# A nanobody against a Flavobacterium PKD domain-containing protein

The target is a PKD domain-containing protein from an unclassified Flavobacterium, possibly just one domain of it.

Target sequence: MKKIATFIILGVVFFMTNSCGKDVEESIIDCLGETALASVKYAADPANPKKINFTYQYDGKGTLHSVKWTFGDGKTETVNGNTVSHIYETAGGYSAEGDAVVSINKSQCTLIHKKGVTVE

Starting nanobody (VHH) sequence: QVQLVESGGGSVQAGGSLRLSCAASGTISSIRAVGWFRQAPGKEREGVAALNLATGSTYYADSVKGRFTVSLDNAKNTVYLQMNSLKPEDTALYYCAAAEFTPESEHSPRILAYWGQGTQVTVSA

This is the structural model for those sequences.
């Protein structure tokens, strides 16, 4: 907590000291390990095969704050939950990406997971 | 697009040594860090060591400091974990993971990771 005079200003904002310079390698191991506890899953909507329901699954001990979805068709959407639905205009193969902001211990991480999606 | 293959696991007596290898292939030019993890039966996966490829700086878990050393052979695109003075509690499935860092977002590092399949290390008393 007490780092340098500037850093100890008004104490206990630990949230602001995440990923300090001295913690880079420790943050790397923390964040890297959490990627194993996360994945992207999808299923086509039964009524519309071009509507894909995505889930960002996170089984780690941290807190998931938001997911930025990149659907691979040029569109994006940020949600505060772990699910989103997206309608693709054209059948085909897409590379979807979920970028989840997660807080763990002293680290804040954006965990990137990609998933190949076949849209029929 | 990055594939990681671990090797060098096996069985040793307590006090022995092993060197694990993590060979990387594919589009590895964007890899900025490599980490070693282990998971023992009934336990959570834990970080063991990390190497920041940009700075050469390392991290070691307290349980392995002074016994384990991570190093890089750039010519072979291979990261090693040298494990000395092995103990029965080091028995685990050992994984390597490699991380891309994409350009910094405004608040946190962005990590895309690739994982190997693991190599078993068994240390008998």

The site on the target has two main parts. A helical stretch from Asp23 to Ala36 presents the acidic Glu25 and Glu26 beside the hydrophobic Ile28, Ile29 and Leu32. Nearby strands contribute Glu97, Asp99 and the run from Ser107 to Lys114. The nanobody meets the helical part with its CDR loops and framework, and the strands with CDR3. Its residues are numbered sequentially, without an antibody numbering scheme.

All structures and outcomes here come from computation, and none has been measured. Each round mutates the best design so far, called the baseline.

## Round 1: Leu112→Ile

If you make Leu112→Ile in this binder's CDR3, predicted binding goes down. Both side chains rest against the target's Ile112, so the contacts do not explain the loss. The starting design remains the baseline.

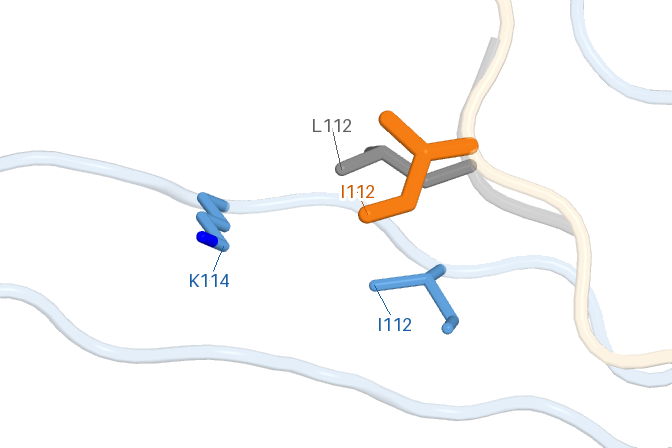
Leu112→Ile beside target Ile112 and Lys114, with the old side chain gray, the new one orange and target residues blue. These views use one predicted model apiece and draw its polar contacts as dashes; the text follows the consensus of the predictions, so the two can differ.

## Round 2: Ser57→Arg

With Ser57→Arg in CDR2, the modelled complex holds about as well as before. Serine lies against target Glu25; arginine keeps that contact and adds a salt bridge as the pose shifts. An exposed ion pair may barely repay the cost of shedding water and immobilizing a long side chain. The mutation is not kept.

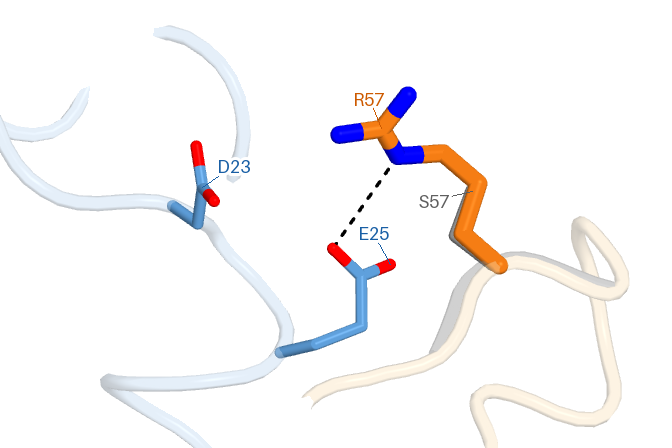
Ser57→Arg near target Asp23 and Glu25, with the old binder laid onto the new pose.

## Round 3: Ser57→Asn and Phe101→Leu

Judged against the baseline, Ser57→Asn in CDR2 together with Phe101→Leu in CDR3 confers improved predicted binding. Position 57 still touches target Glu25, and position 101 still touches target Ile28. Leucine may fit that aliphatic neighbor more comfortably than a rigid ring, but the partners are unchanged and neither mutation is tried alone. Both enter the new baseline.

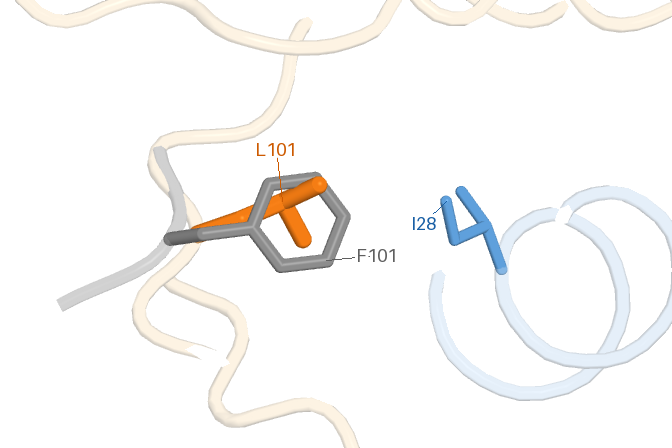
Phe101→Leu beside target Ile28.

## Round 4: Asn57→Gly

Asn57→Gly is likely neutral for binding, relative to the baseline. Removing the side chain leaves only a glancing contact with target Glu25. Taken with the arginine result, this suggests that position 57 contributes little. Asn57 stays.

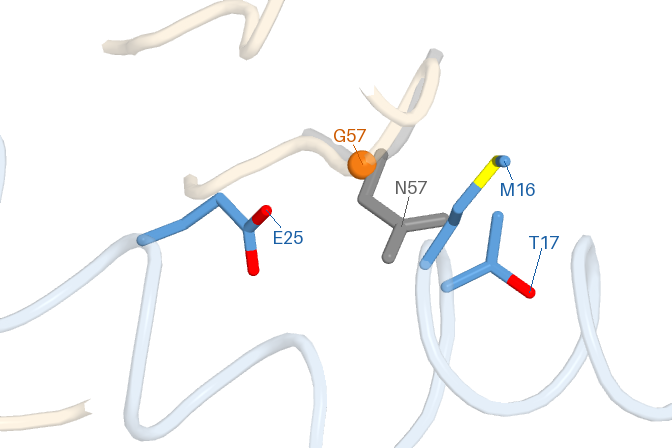
Asn57→Gly with target Met16, Thr17 and Glu25, the old binder overlaid on the new pose.

## Round 5: Asn52→Ile

If you make Asn52→Ile in CDR2, predicted binding stays put. Isoleucine cannot keep asparagine's hydrogen bond to target Glu25, but it lies against both that residue and target Ile29. The binder's Asn57 and Tyr59 now hydrogen-bond to Glu25, while its Phe37 loses Ile29. These exchanges seem to cancel, and the baseline is unchanged.

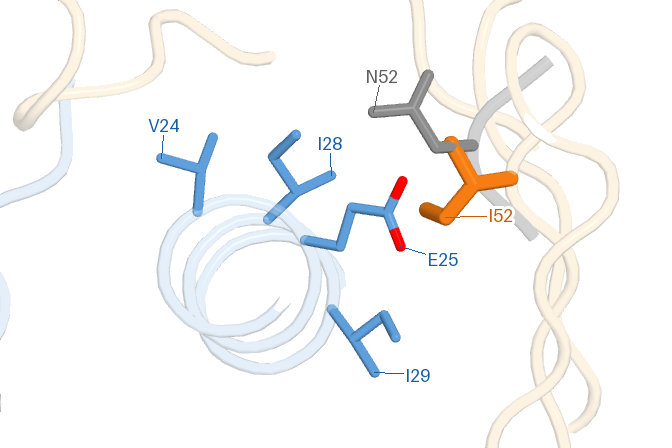
Asn52→Ile among target Val24, Glu25, Ile28 and Ile29.

## Round 6: Leu112→Ile

Owing to Leu112→Ile, now made in the current baseline, the modelled complex weakens. The pose shifts, although the contact with target Ile112 survives. A second loss suggests that branching close to the backbone fits poorly here, though the contacts reveal no cause. The binder keeps Leu112.

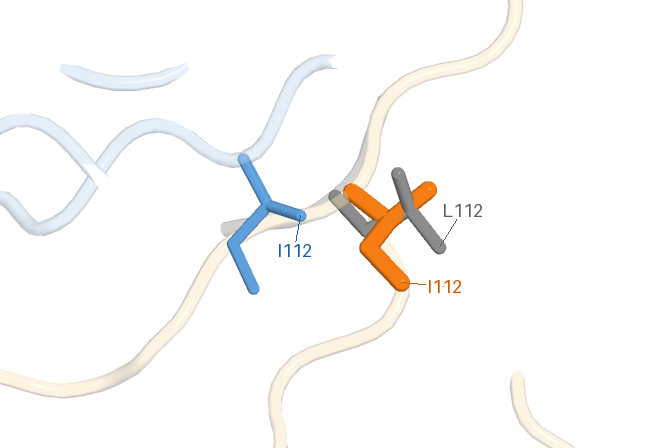
Leu112→Ile beside target Ile112, with the old binder superposed on the new pose.

## Round 7: Glu106→Arg and Leu112→Pro

Judged against the baseline, Glu106→Arg with Leu112→Pro, both in CDR3, confers greatly diminished predicted binding. Beforehand, Glu106 has no persistent partner and Leu112 touches target Ile112; afterwards, the binder cannot be placed reliably at all. Proline restricts the backbone and could disturb the neighboring Ile111, whose main chain hydrogen-bonds to the target strand. The charge reversal may also contribute, and both mutations are dropped.

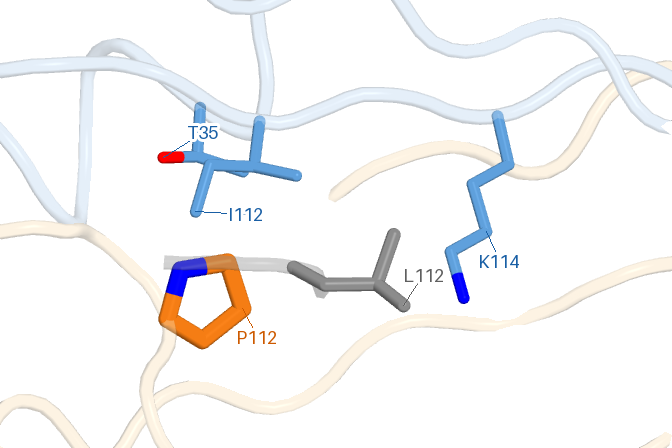
Leu112→Pro with target Thr35, Ile112 and Lys114.

## Round 8: Gly35→Ser and Tyr59→Trp

Gly35→Ser in CDR1 with Tyr59→Trp in CDR2 is likely very detrimental to binding. Serine presses on target Leu32, which glycine only grazes. Tryptophan keeps target Ile29 and reaches Gly33, but gives up tyrosine's contacts with Glu25 and Glu26.

In the shifted pose, the binder's Ala97 loses Leu32, and its Trp115 loses both Gly33 and a hydrogen bond to Thr35. Added bulk may unseat the helix, although the two mutations cannot be judged separately. Neither is kept.

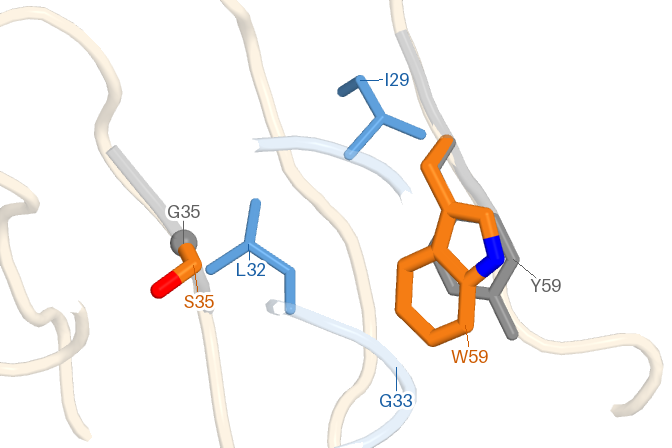
Tyr59→Trp and Gly35→Ser around target Ile29, Leu32 and Gly33, with the old binder laid onto the new pose.

## Round 9: Asn52→Tyr

If you make Asn52→Tyr, predicted binding is essentially unchanged. Tyrosine hydrogen-bonds to the backbone of target Glu25 and extends to Ile28. As the pose shifts, the binder's Asn57 gains a hydrogen bond to Glu25, but its Tyr59 leaves both target glutamates and its Glu44 loses a salt bridge to target Lys61. Gains and losses again appear to balance, and Asn52 stays.

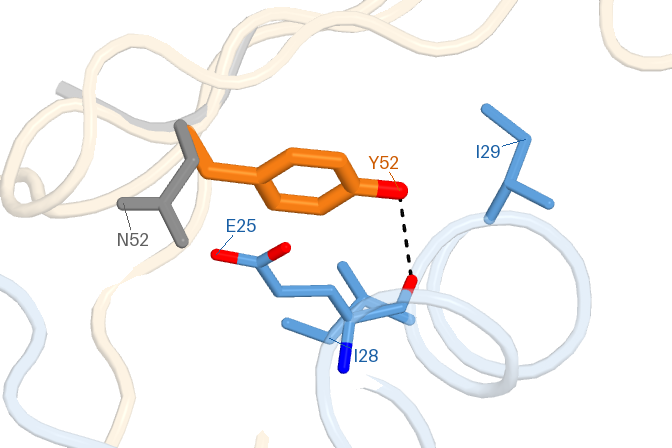
Asn52→Tyr with target Glu25, Ile28 and Ile29, the old binder overlaid on the new pose.

## Round 10: Leu112→Glu

With Leu112→Glu, the modelled complex is about as stable as before. In a shifted pose, glutamate still touches target Ile112 and adds a salt bridge to target Lys114. The position evidently need not be hydrophobic: the ion pair may offset the loss of nonpolar surface, and glutamate, like leucine, is unbranched at its β-carbon. The baseline stands.

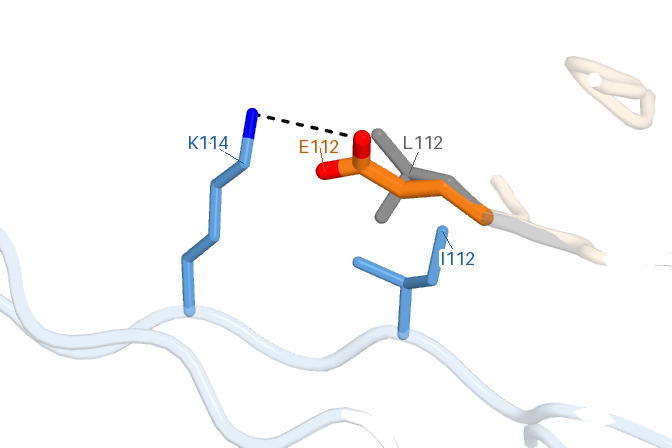
Leu112→Glu beside target Ile112 and Lys114, with the old binder superposed on the new pose.

## Round 11: Tyr59→Glu

Judged against the baseline, Tyr59→Glu confers diminished predicted binding. Tyrosine spans target Glu25, Glu26 and Ile29, whereas glutamate retains only Ile29. The pose shifts, with some new contacts forming but the binder's Phe37 losing Ile29 and its Glu44 losing Lys61. Replacing a broad ring with a negative charge near two acidic residues plausibly explains the decline. Tyr59 is retained.

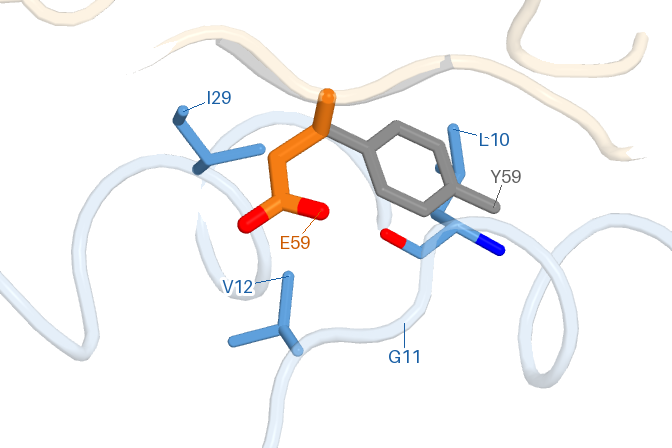
Tyr59→Glu with target Leu10, Gly11, Val12 and Ile29, the old binder laid onto the new pose.

## Round 12: Arg110→Asn

Arg110→Asn in CDR3 is likely highly detrimental to binding. Arginine forms a salt bridge with target Asp99 and lies along target Thr110 and Ile112. The short, neutral asparagine merely brushes target Gln108. The pose shifts, and the binder's Pro109 loses its backbone hydrogen bond to Thr110. Arginine's charge and reach thus appear to hold the loop against the strands, and it stays.

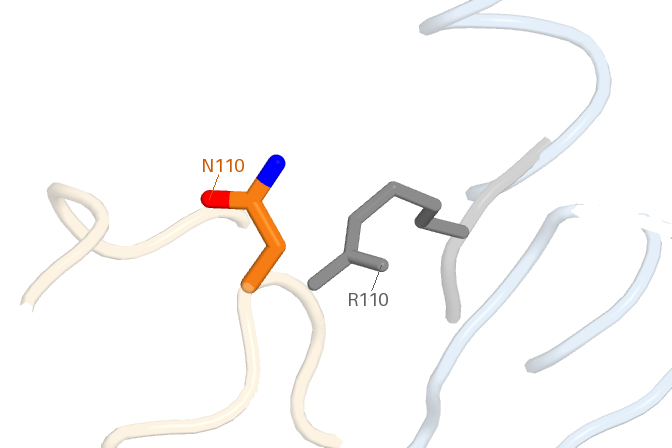
Arg110→Asn, with the old binder overlaid on the new pose and no target residue close enough to draw.

## Round 13: Pro109→Tyr

If you make Pro109→Tyr in CDR3, predicted binding goes up. Proline offers a backbone hydrogen bond to target Thr110. Tyrosine keeps it, adds another to target Gln108, and sets its ring against Ser27 and Cys31 of the target helix. The binder's His107 also gains a hydrogen bond to Ser27, while its Ala99 and Trp115 each lose a helix contact.

Unlike proline, tyrosine has a backbone NH to donate. The gain probably comes from extending the strand pairing while also engaging the helix. This becomes the baseline.

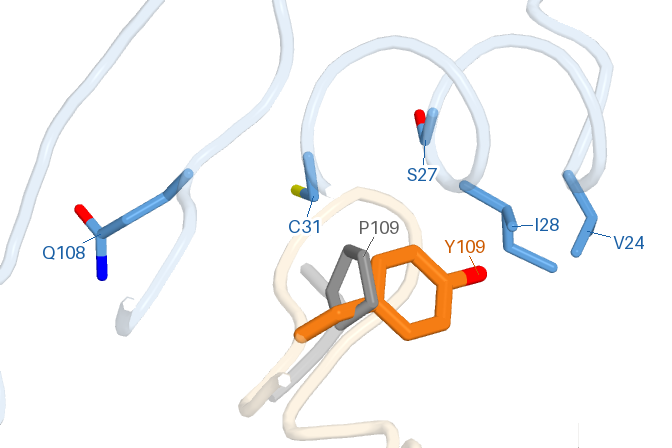
Pro109→Tyr among target Val24, Ser27, Ile28, Cys31 and Gln108, with the old binder laid onto the new pose.

## Round 14: Tyr109→Phe

Owing to Tyr109→Phe, the modelled complex strengthens. Phenylalanine preserves both backbone hydrogen bonds and the contacts with target Ser27 and Cys31, and it adds target Ile28. Elsewhere, the binder's Leu112 gains target Lys114 and its Arg45 loses target Ala36. Without the hydroxyl, the ring may settle more easily on this largely nonpolar patch. Phe109 is carried forward.

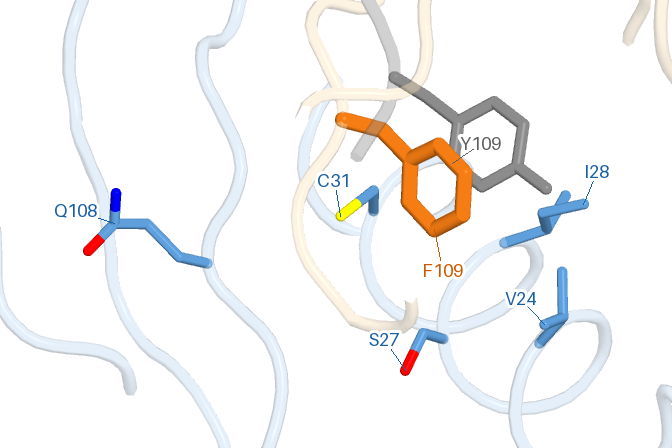
Tyr109→Phe among target Val24, Ser27, Ile28, Cys31 and Gln108.

## Round 15: Ser29→Asp

Judged against the baseline, Ser29→Asp in CDR1 confers no appreciable change in predicted binding. Neither side chain makes a lasting contact with the target, so the added charge presumably has little to act on. Ser29 stays.

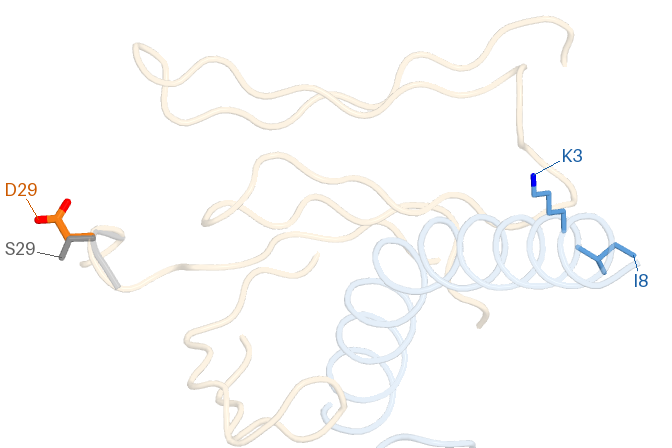
Ser29→Asp with target Lys3 and Ile8.

## The resulting design

The best design is that of round 14, carrying Ser57→Asn, Phe101→Leu and Pro109→Phe. It is predicted to bind far better than the starting nanobody, and its interface is modelled with confidence.

Final sequence: QVQLVESGGGSVQAGGSLRLSCAASGTISSIRAVGWFRQAPGKEREGVAALNLATGNTYYADSVKGRFTVSLDNAKNTVYLQMNSLKPEDTALYYCAAAELTPESEHSFRILAYWGQGTQVTVSA

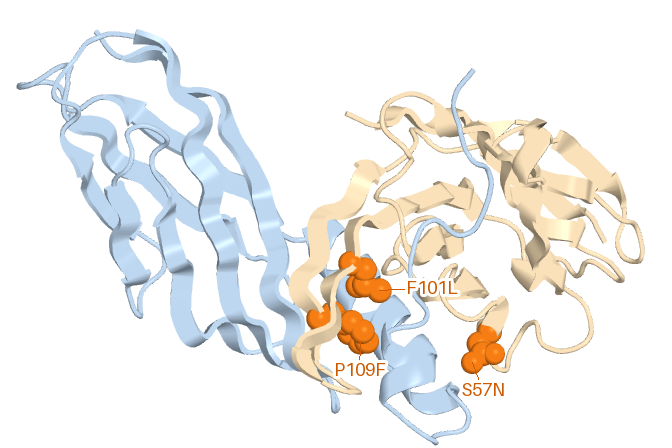
The whole final complex, with the target pale blue, the binder pale orange and the side chains that differ from the start as orange spheres.

## What this target wants from a binder

The predictions favor a CDR3 that pairs its backbone with target Gln108, Thr110 and Ile112, through binder residues 107, 109 and 111. Position 109 does best with a nonpolar ring that reaches target Ser27, Ile28 and Cys31. Position 110 calls for a long, positive side chain directed at target Asp99. At 112, leucine and glutamate serve about equally.

Along the target helix, the favored design covers Ile28, Ile29, Leu32 and Ala36 with the binder's Leu101, Phe37, Ala97 and Trp115, while its Tyr59 spans Glu25, Glu26 and Ile29. Binder positions 29, 52 and 57 tolerate the substitutions tried, and added salt bridges bring no predicted gain by themselves.

The predictions argue against a short, neutral residue at binder position 110, glutamate at 59 and isoleucine at 112. They also disfavor two combinations whose members are not tested separately: Arg106 with Pro112, and Ser35 with Trp59.